# Minibinder variants against peptide-methionine (R)-S-oxide reductase

The target was peptide-methionine (R)-S-oxide reductase: MAGINKSDEEWRAVLTKEQFRVLRQKGTEAPGTGEYDHHFANGVYTCAACDAPLYKSDTKFDSGCGWPAFFDAIPGAIKRNEDFSYGVIRTEIVCTNCGGHLGHVFKGESITAKYATHERHCVNSISLKFNQ

The starting binder was: QVDVEKMTPREFFRFSRRQFRRARRRLRRVERLERRAGRVPEFLMDEAQGLAHETRFHLRRARLRL

Predicted structure:
């Protein structure tokens, strides 16, 4: 699939340091600190690096985990990768268009049992922009 | 090749507890390194703290399914 392909140097030129650390170096923002953690306006969350639409506001919910949480993504918007970092098994989610790291998706939790996906997409605020 | 979707609630709880314990051990290791060396890269501490926080949150939600 074709998408945006920039070198790390090119990404450093257009992203803030924190955006680069999270989107390109797979960092994680500290819990409870992100702009969109407690944000519930109507609109669309897009990739902060490439502006691709990722999540609609109507899939956002308050998980209480300290990061923005969504129970579903816009179709085709994200890719999933196995992540075995630090001996812990997780599923990474990235922007399909630019490969930017978004966070991780979790299945089988009680809080998401009521959603058809049974998923909590746990996404760094710094990886997102919001458009009304 | 772990398939969490095929786990019973009790198996899922035990799996989640193991994940948290691994994350907590990693956090404790980073904390010891900081104490010995005086500092570690900020992102290393942030990542270890985030992982422990995240896995504890997940474990709590796995427990509620029991």
């Amino acid at each position: 699939m074709a998408g945006i392909n920039k070198s790390d140097e090119e990404w450093r030129a257009v992203l803030t340091k924190e955006q680069f650390r999270v989107l390109r170096q797979k960092g994680t923002e500290a819990p409870g600190t992100g702009e969109y953690d407690h944000h519930f306006a109507n609109g669309v969350y897009t990739c902060a690096a490439c502006d691709a639409p990722l999540y609609k506001s109507d899939t956002k919910f308050d998980s209480g985990c300290g990061w923005p949480a969504f129970f579903d993504a816009i179709p085709g918007a994200i890719k999933r990768n196995e992540d075995f970092s630090y001996g812990v098994i997780r599923t990474e989610i990235v922007c399909t268009n630019c490969g930017g790291h978004l966070g991780h998706v979790f299945k089988g939790e009680s809080i998401t049992a009521k959603y058809a996906t049974h998923e909590r997409h746990c996404v760094n605020s710094i990886s997102l922009k919001f458009n009304q | 090749q772990v398939d969490v979707e095929k786990m019973t609630p009790r198996e899922f709880f035990r799996f989640s507890r193991r994940q948290f314990r691994r994350a907590r051990r990693r956090l404790r290791r980073v904390e010891r390194l900081e104490r010995r060396a005086g500092r570690v890269p900020e992102f290393l501490m942030d990542e270890a703290q985030g992982l422990a926080h995240e896995t504890r949150f997940h474990l709590r939600r796995a427990r509620l399914r029991l």

All structures and binding outcomes here were predicted by computer rather than measured.

## 1. H53V and E54Q

The bottom line on binder mutations H53V and E54Q was poorer predicted binding. In the binder's second helix, H53 had rested against target P31 and W67 and hydrogen-bonded to the backbone of target C65. Its neighbour E54 had contacted target W67 and F106 and formed a salt bridge with target R90.

The variant could not be placed reliably on the target. Valine has no hydrogen-bonding side chain and glutamine has no charge, so either mutation could have been responsible.

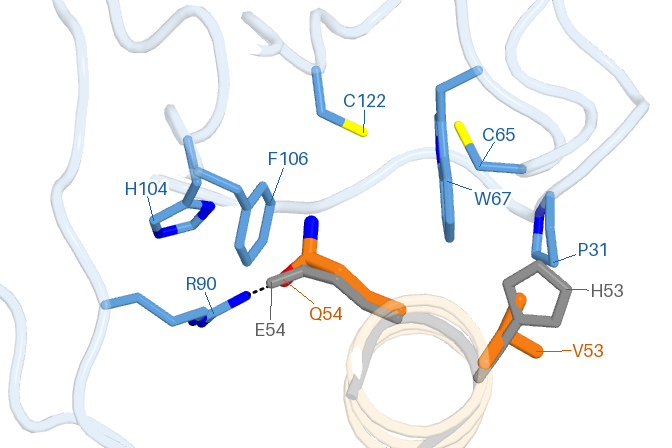
H53V and E54Q near target P31, C65, W67, R90 and F106, with old side chains gray, new ones orange and target residues blue. Dashes in these pictures mark polar contacts in a single prediction; some don't hold up in repeat predictions, and the text doesn't count them.

## 2. R61P

Against the best design so far, still the starting binder, R61P likely lost heavily on predicted binding. Binder R61 had lain against target E109, and no trustworthy complex emerged for the variant. Proline lacks the backbone NH that a helix needs, so it probably distorted the second helix as well as removing that contact.

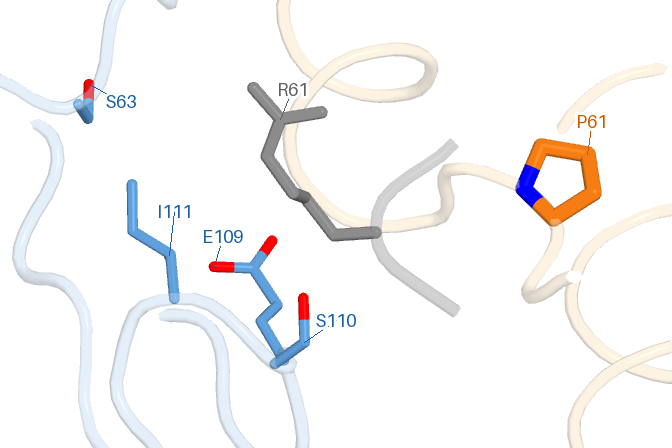
R61P, overlaid on the earlier design's pose, near target S63, E109, S110 and I111.

## 3. Q19F and H58Y

With Q19F and H58Y built in, the binder was predicted to be a far looser partner. In its first helix, Q19 had touched target V88 and I89 and hydrogen-bonded to the I89 backbone. Binder H58 had sat against target F106 and E109, hydrogen-bonding to the latter.

The variant's position was uncertain. Larger aromatic side chains may have crowded these sites or broken their hydrogen bonds, but the two mutations could not be judged separately.

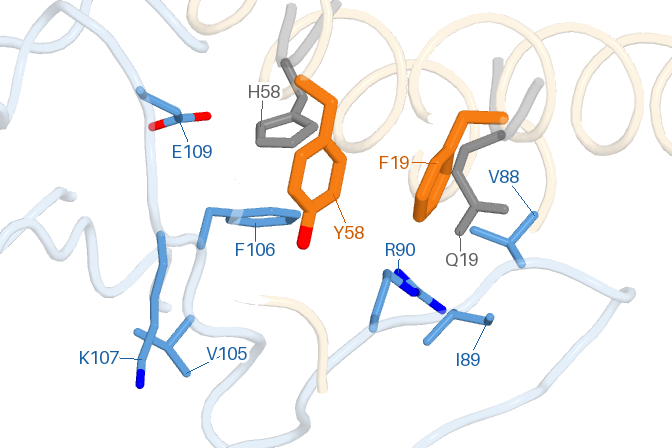
Q19F and H58Y, overlaid on the earlier design's pose, near target V88, I89, F106 and E109.

## 4. E54S

Carrying E54S, the binder was expected to bind much more weakly than the best design so far, and it had no dependable bound structure. Serine is neutral and short. It probably could neither replace the salt bridge to target R90 nor fill the space beside target W67 and F106.

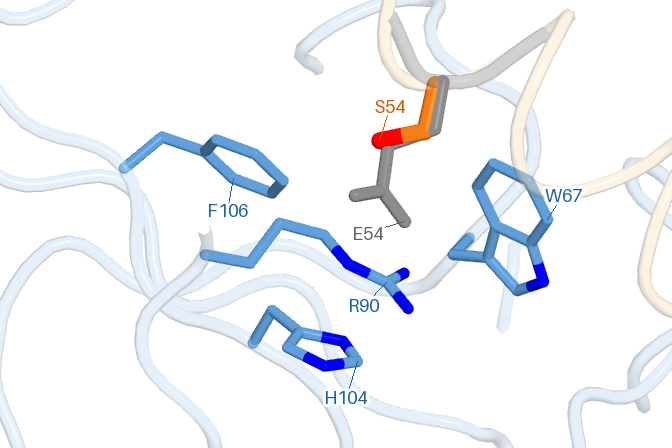
E54S, overlaid on the earlier design's pose, near target W67, R90, H104 and F106.

## 5. E5Q and F57I

For E5Q with F57I, the verdict was far poorer predicted binding. E5, in the binder's opening loop, had formed a salt bridge with target K107. Binder F57 had lain across target S63, G64, C65 and R120.

The new contacts could not be established. Branched isoleucine may be a poor substitute for a flat ring on that surface, though the lost charge could also have mattered.

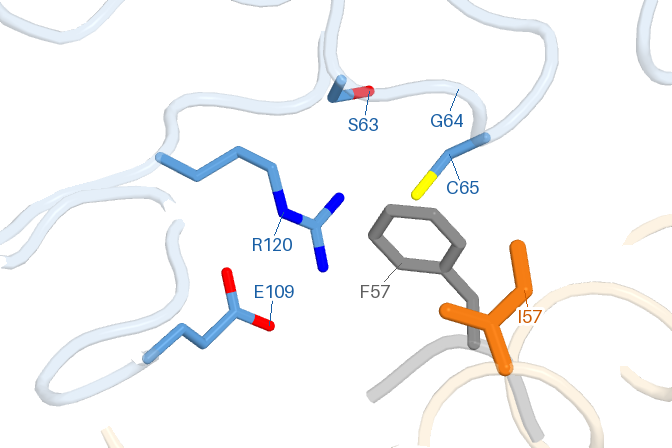
F57I near target S63, G64, C65, E109 and R120.

## 6. R22I

Set against the best design so far, R22I likely won on predicted binding by a wide margin. R22, in the binder's first helix, had hydrogen-bonded to the backbone of target G87. Isoleucine gave up that bond and nestled against target G87 and V88.

This target loop seemed to suit a compact hydrophobic group better than a long, flexible, charged one. A surface hydrogen bond can be worth little because water competes for both partners. R22I was carried forward.

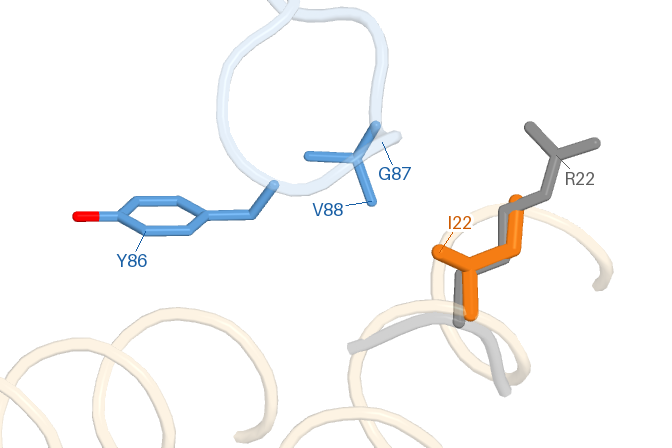
R22I near target Y86, G87 and V88.

## 7. F15L

Once F15L was introduced, the target was predicted to find the binder a much looser partner than the R22I design. F15, in the binder's first helix, had leaned on target I89, and the variant gave no reliable docking arrangement. The smaller leucine may have fallen short of I89, although that contact alone did not explain so large a drop.

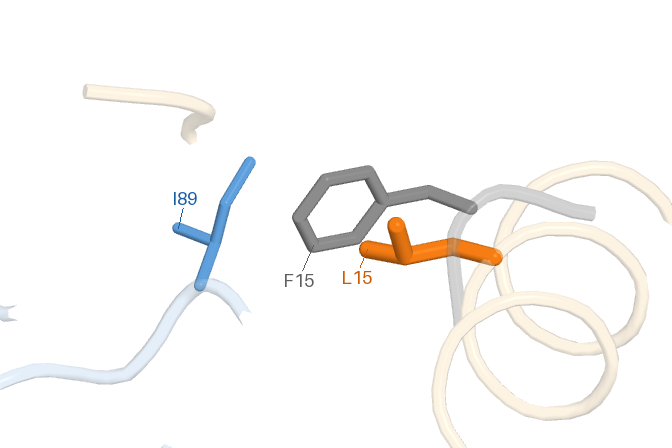
F15L beside target I89.

## 8. Q19N and H58Q

With Q19N and H58Q, the binder was probably weaker in predicted binding than the best design so far. Binder N19 kept the hydrogen bond to the target I89 backbone but packed only against V88. Binder Q58 likewise kept the hydrogen bond to target E109 but packed only against F106. Elsewhere, binder R61 lost target E109, while binder R65 gained target S110.

Because the hydrogen bonds survived at both mutated sites, reduced packing was a plausible cause.

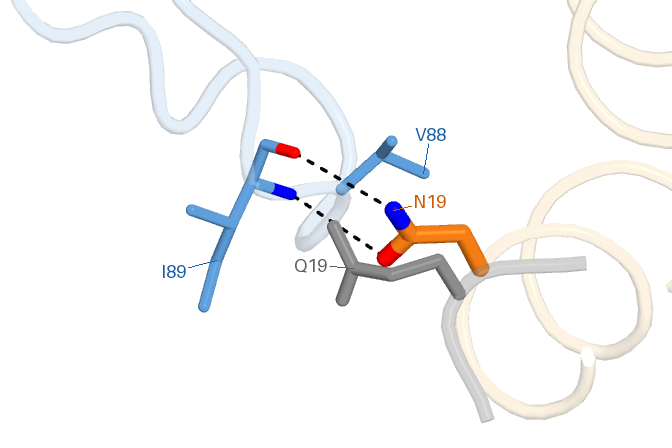
Q19N beside target V88 and I89.

## 9. Q19M and G50Y

The result for Q19M and G50Y was far poorer computed binding, with no credible model of the complex. Methionine could not be expected to reproduce the hydrogen bond from binder Q19 to target I89. G50, in the binder's second helix, had only grazed target W67, and there may have been no room there for a tyrosine ring. Neither mutation was tested alone.

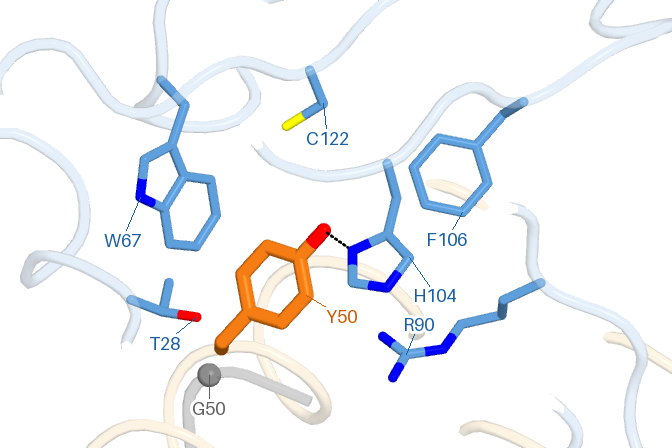
G50Y near target T28, W67, R90, H104 and F106.

## 10. Q19I

Compared with the best design so far, Q19I likely lost a great deal of predicted binding, and its placement was unresolved. Target V88 and I89 are hydrophobic, but their backbone is polar, and an isoleucine side chain cannot hydrogen-bond to it. Together with the earlier variants, this suggested that binder position 19 needed both the amide and the reach of glutamine.

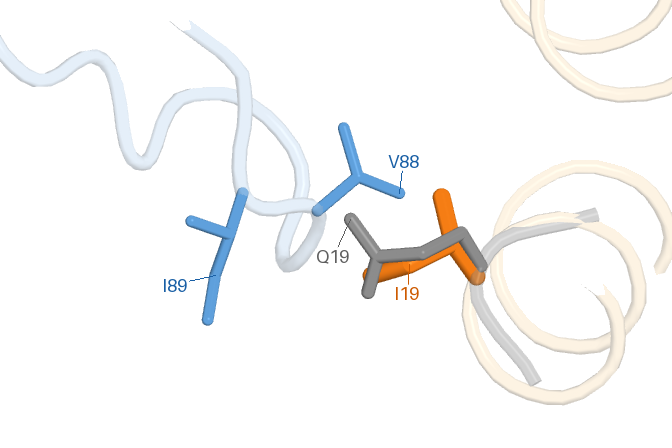
Q19I, overlaid on the earlier design's pose, beside target V88 and I89.

## 11. A62R and L64I

Putting A62R and L64I into the binder made it a far looser partner in the prediction. Near the end of the binder's second helix, A62 had made no lasting contact with the target, while L64 had rested on target S110.

No reliable complex was obtained, and the old contacts did not explain the size of the loss. A bulky arginine or a β-branched isoleucine might have disturbed the end of the helix.

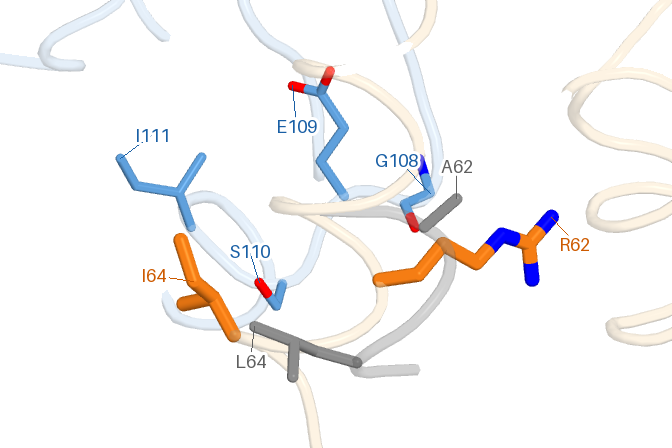
A62R and L64I, overlaid on the earlier design's pose, near target G108, E109, S110 and I111.

## 12. H53L

Bearing H53L, the binder was predicted to be much weaker than the best design so far, and its bound orientation remained in doubt. Leucine could in principle cover target P31 and W67, but its side chain cannot hydrogen-bond to the target C65 backbone. Hydrophobic bulk alone therefore seemed insufficient here.

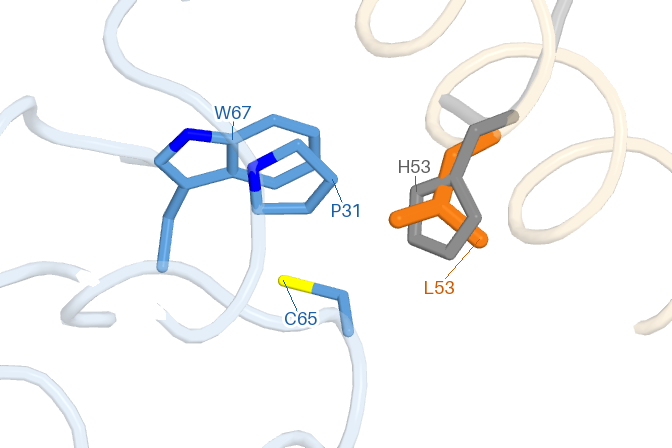
H53L near target P31, C65 and W67.

## 13. F15L and R61M

The bottom line on F15L with R61M was essentially unaffected predicted binding. Binder L15 no longer held steady contact with target I89, and binder F57 lost target G64. Binder M61 kept arginine's contact with target E109 and also reached target I111.

Since F15L alone had fared far worse in the same design, R61M appeared to compensate, perhaps through hydrophobic contact with I111. Neither mutation was carried forward.

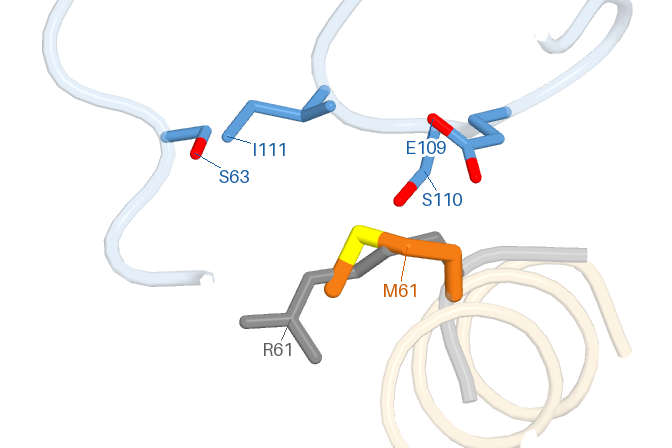
R61M near target S63, E109, S110 and I111.

## 14. E47M

Against the best design so far, E47M likely fell far behind on predicted binding. E47, in the binder's second helix, had formed a salt bridge with target R21 and a hydrogen bond to the target T28 backbone. The variant could not be positioned with confidence. Methionine offers similar length without the carboxylate, which suggested that these polar interactions were what mattered.

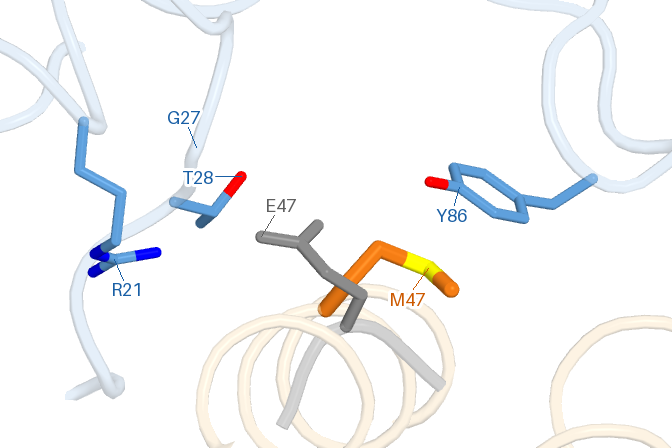
E47M near target R21, G27, T28 and Y86.

## 15. H53I and R65H

With H53I and R65H in the binder, the target was expected to find it a looser partner. Binder I53 still met target P31 and W67 but lacked the hydrogen bond to the C65 backbone. Binder H65 replaced arginine's packing against target G108 with a hydrogen bond to its backbone. Binder E54 also lost target W67, and binder F57 lost target G64.

The missing bond to C65 fitted the other results at position 53, though R65H may have contributed.

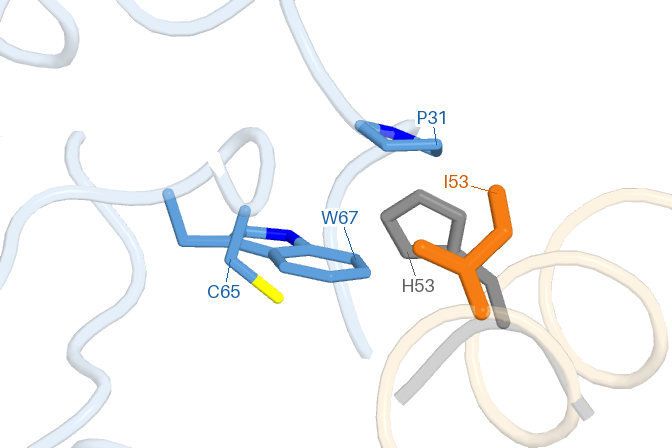
H53I near target P31, C65 and W67.

## 16. E54Y

Carrying E54Y, the binder was probably far weaker in computed binding than the best design so far, and no well-defined complex resulted. Tyrosine removed the charge facing target R90 and may have crowded target W67 and F106. Small, similar-sized and large neutral replacements had now all appeared in poorer variants, pointing to a need for the salt bridge.

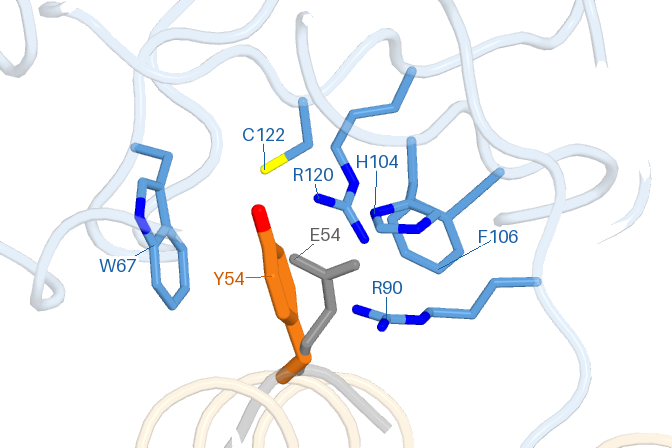
E54Y near target W67, R90, H104, F106 and R120.

## 17. D46L and L64Q

For D46L with L64Q, the verdict was improved predicted binding. D46, in the binder's second helix, had made no persistent target contact, whereas leucine brushed target R21 and A30. Binder Q64 exchanged leucine's packing against target S110 for a hydrogen bond to it. Binder R65 also gained contact with S110, while binder F57 lost target G64.

A polar partner for serine and a little extra hydrophobic contact could each have helped. Both mutations were carried forward alongside R22I.

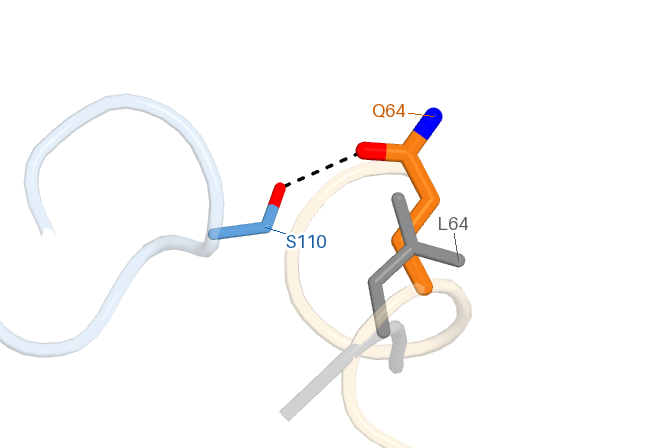
L64Q beside target S110.

## 18. R61Q and R65W

Against the best design so far, R61Q with R65W likely won on predicted binding. Binder R61 had touched only target E109. Glutamine lay against target E109 and I111 and hydrogen-bonded to the S110 side chain and the backbones of S110 and I111. Binder W65 kept the hydrogen bond to the target G108 backbone and extended its packing from target S110 to E109 and A113.

Elsewhere, binder E5 gained a hydrogen bond to target H118, and binder Q64 went from hydrogen bonding with target S110 to simple contact. The amide probably suited the target loop's backbone while the broad indole covered its surface, but neither could take sole credit. Both were kept.

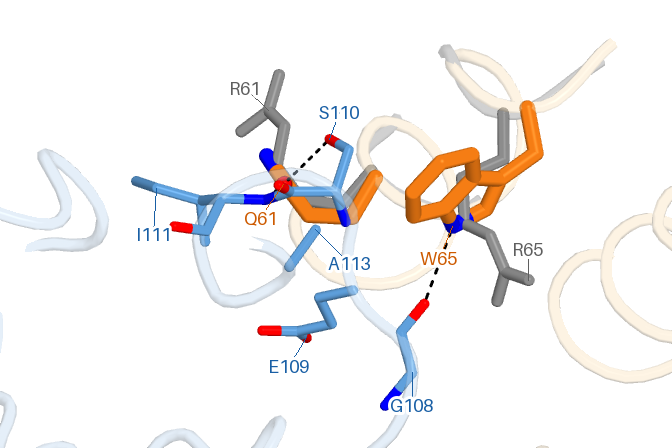
R61Q and R65W near target G108, E109, S110, I111 and A113.

## The best design and what the target wanted

The best design overall carried R22I, D46L, R61Q, L64Q and R65W. Its interface was modelled with confidence, and it was predicted to bind far better than the starting binder.

Its sequence was: QVDVEKMTPREFFRFSRRQFRIARRRLRRVERLERRAGRVPEFLMLEAQGLAHETRFHLRQARQWL

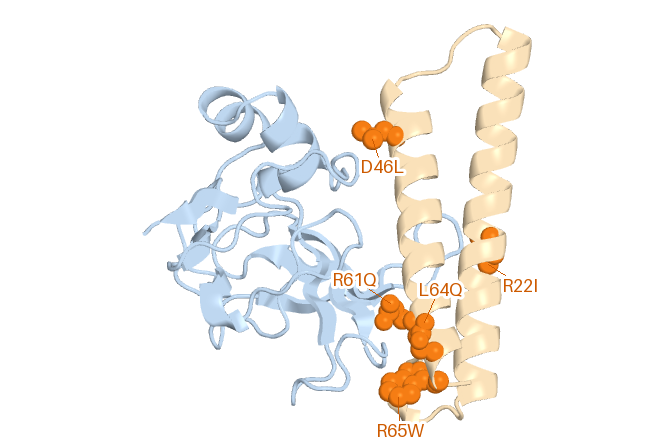
The whole final complex, with the target pale blue, the binder pale orange and side chains that differ from the start as orange spheres.

On the binder's second helix, the predictions favored glutamates at 47 and 54, facing target R21 and R90, and histidine at 53, bonded to the target C65 backbone. Binder F57 and H58 also seemed worth keeping, although they were changed only alongside other residues. On the first helix, the favored partners for the target's G87 to I89 loop were phenylalanine at 15, glutamine at 19 and a compact hydrophobic side chain at 22.

Facing the target's G108 to A113 loop, the predictions favored glutamines at binder positions 61 and 64 and tryptophan at 65. They also favored leucine at binder position 46, near target A30. Support for these four came only from paired mutations.

The predictions argued against neutralizing binder E47 or E54, replacing binder Q19 or H53 with hydrophobic residues, and putting proline in the second helix. Less certainly, they also disfavored bulky side chains at binder positions 50 and 62.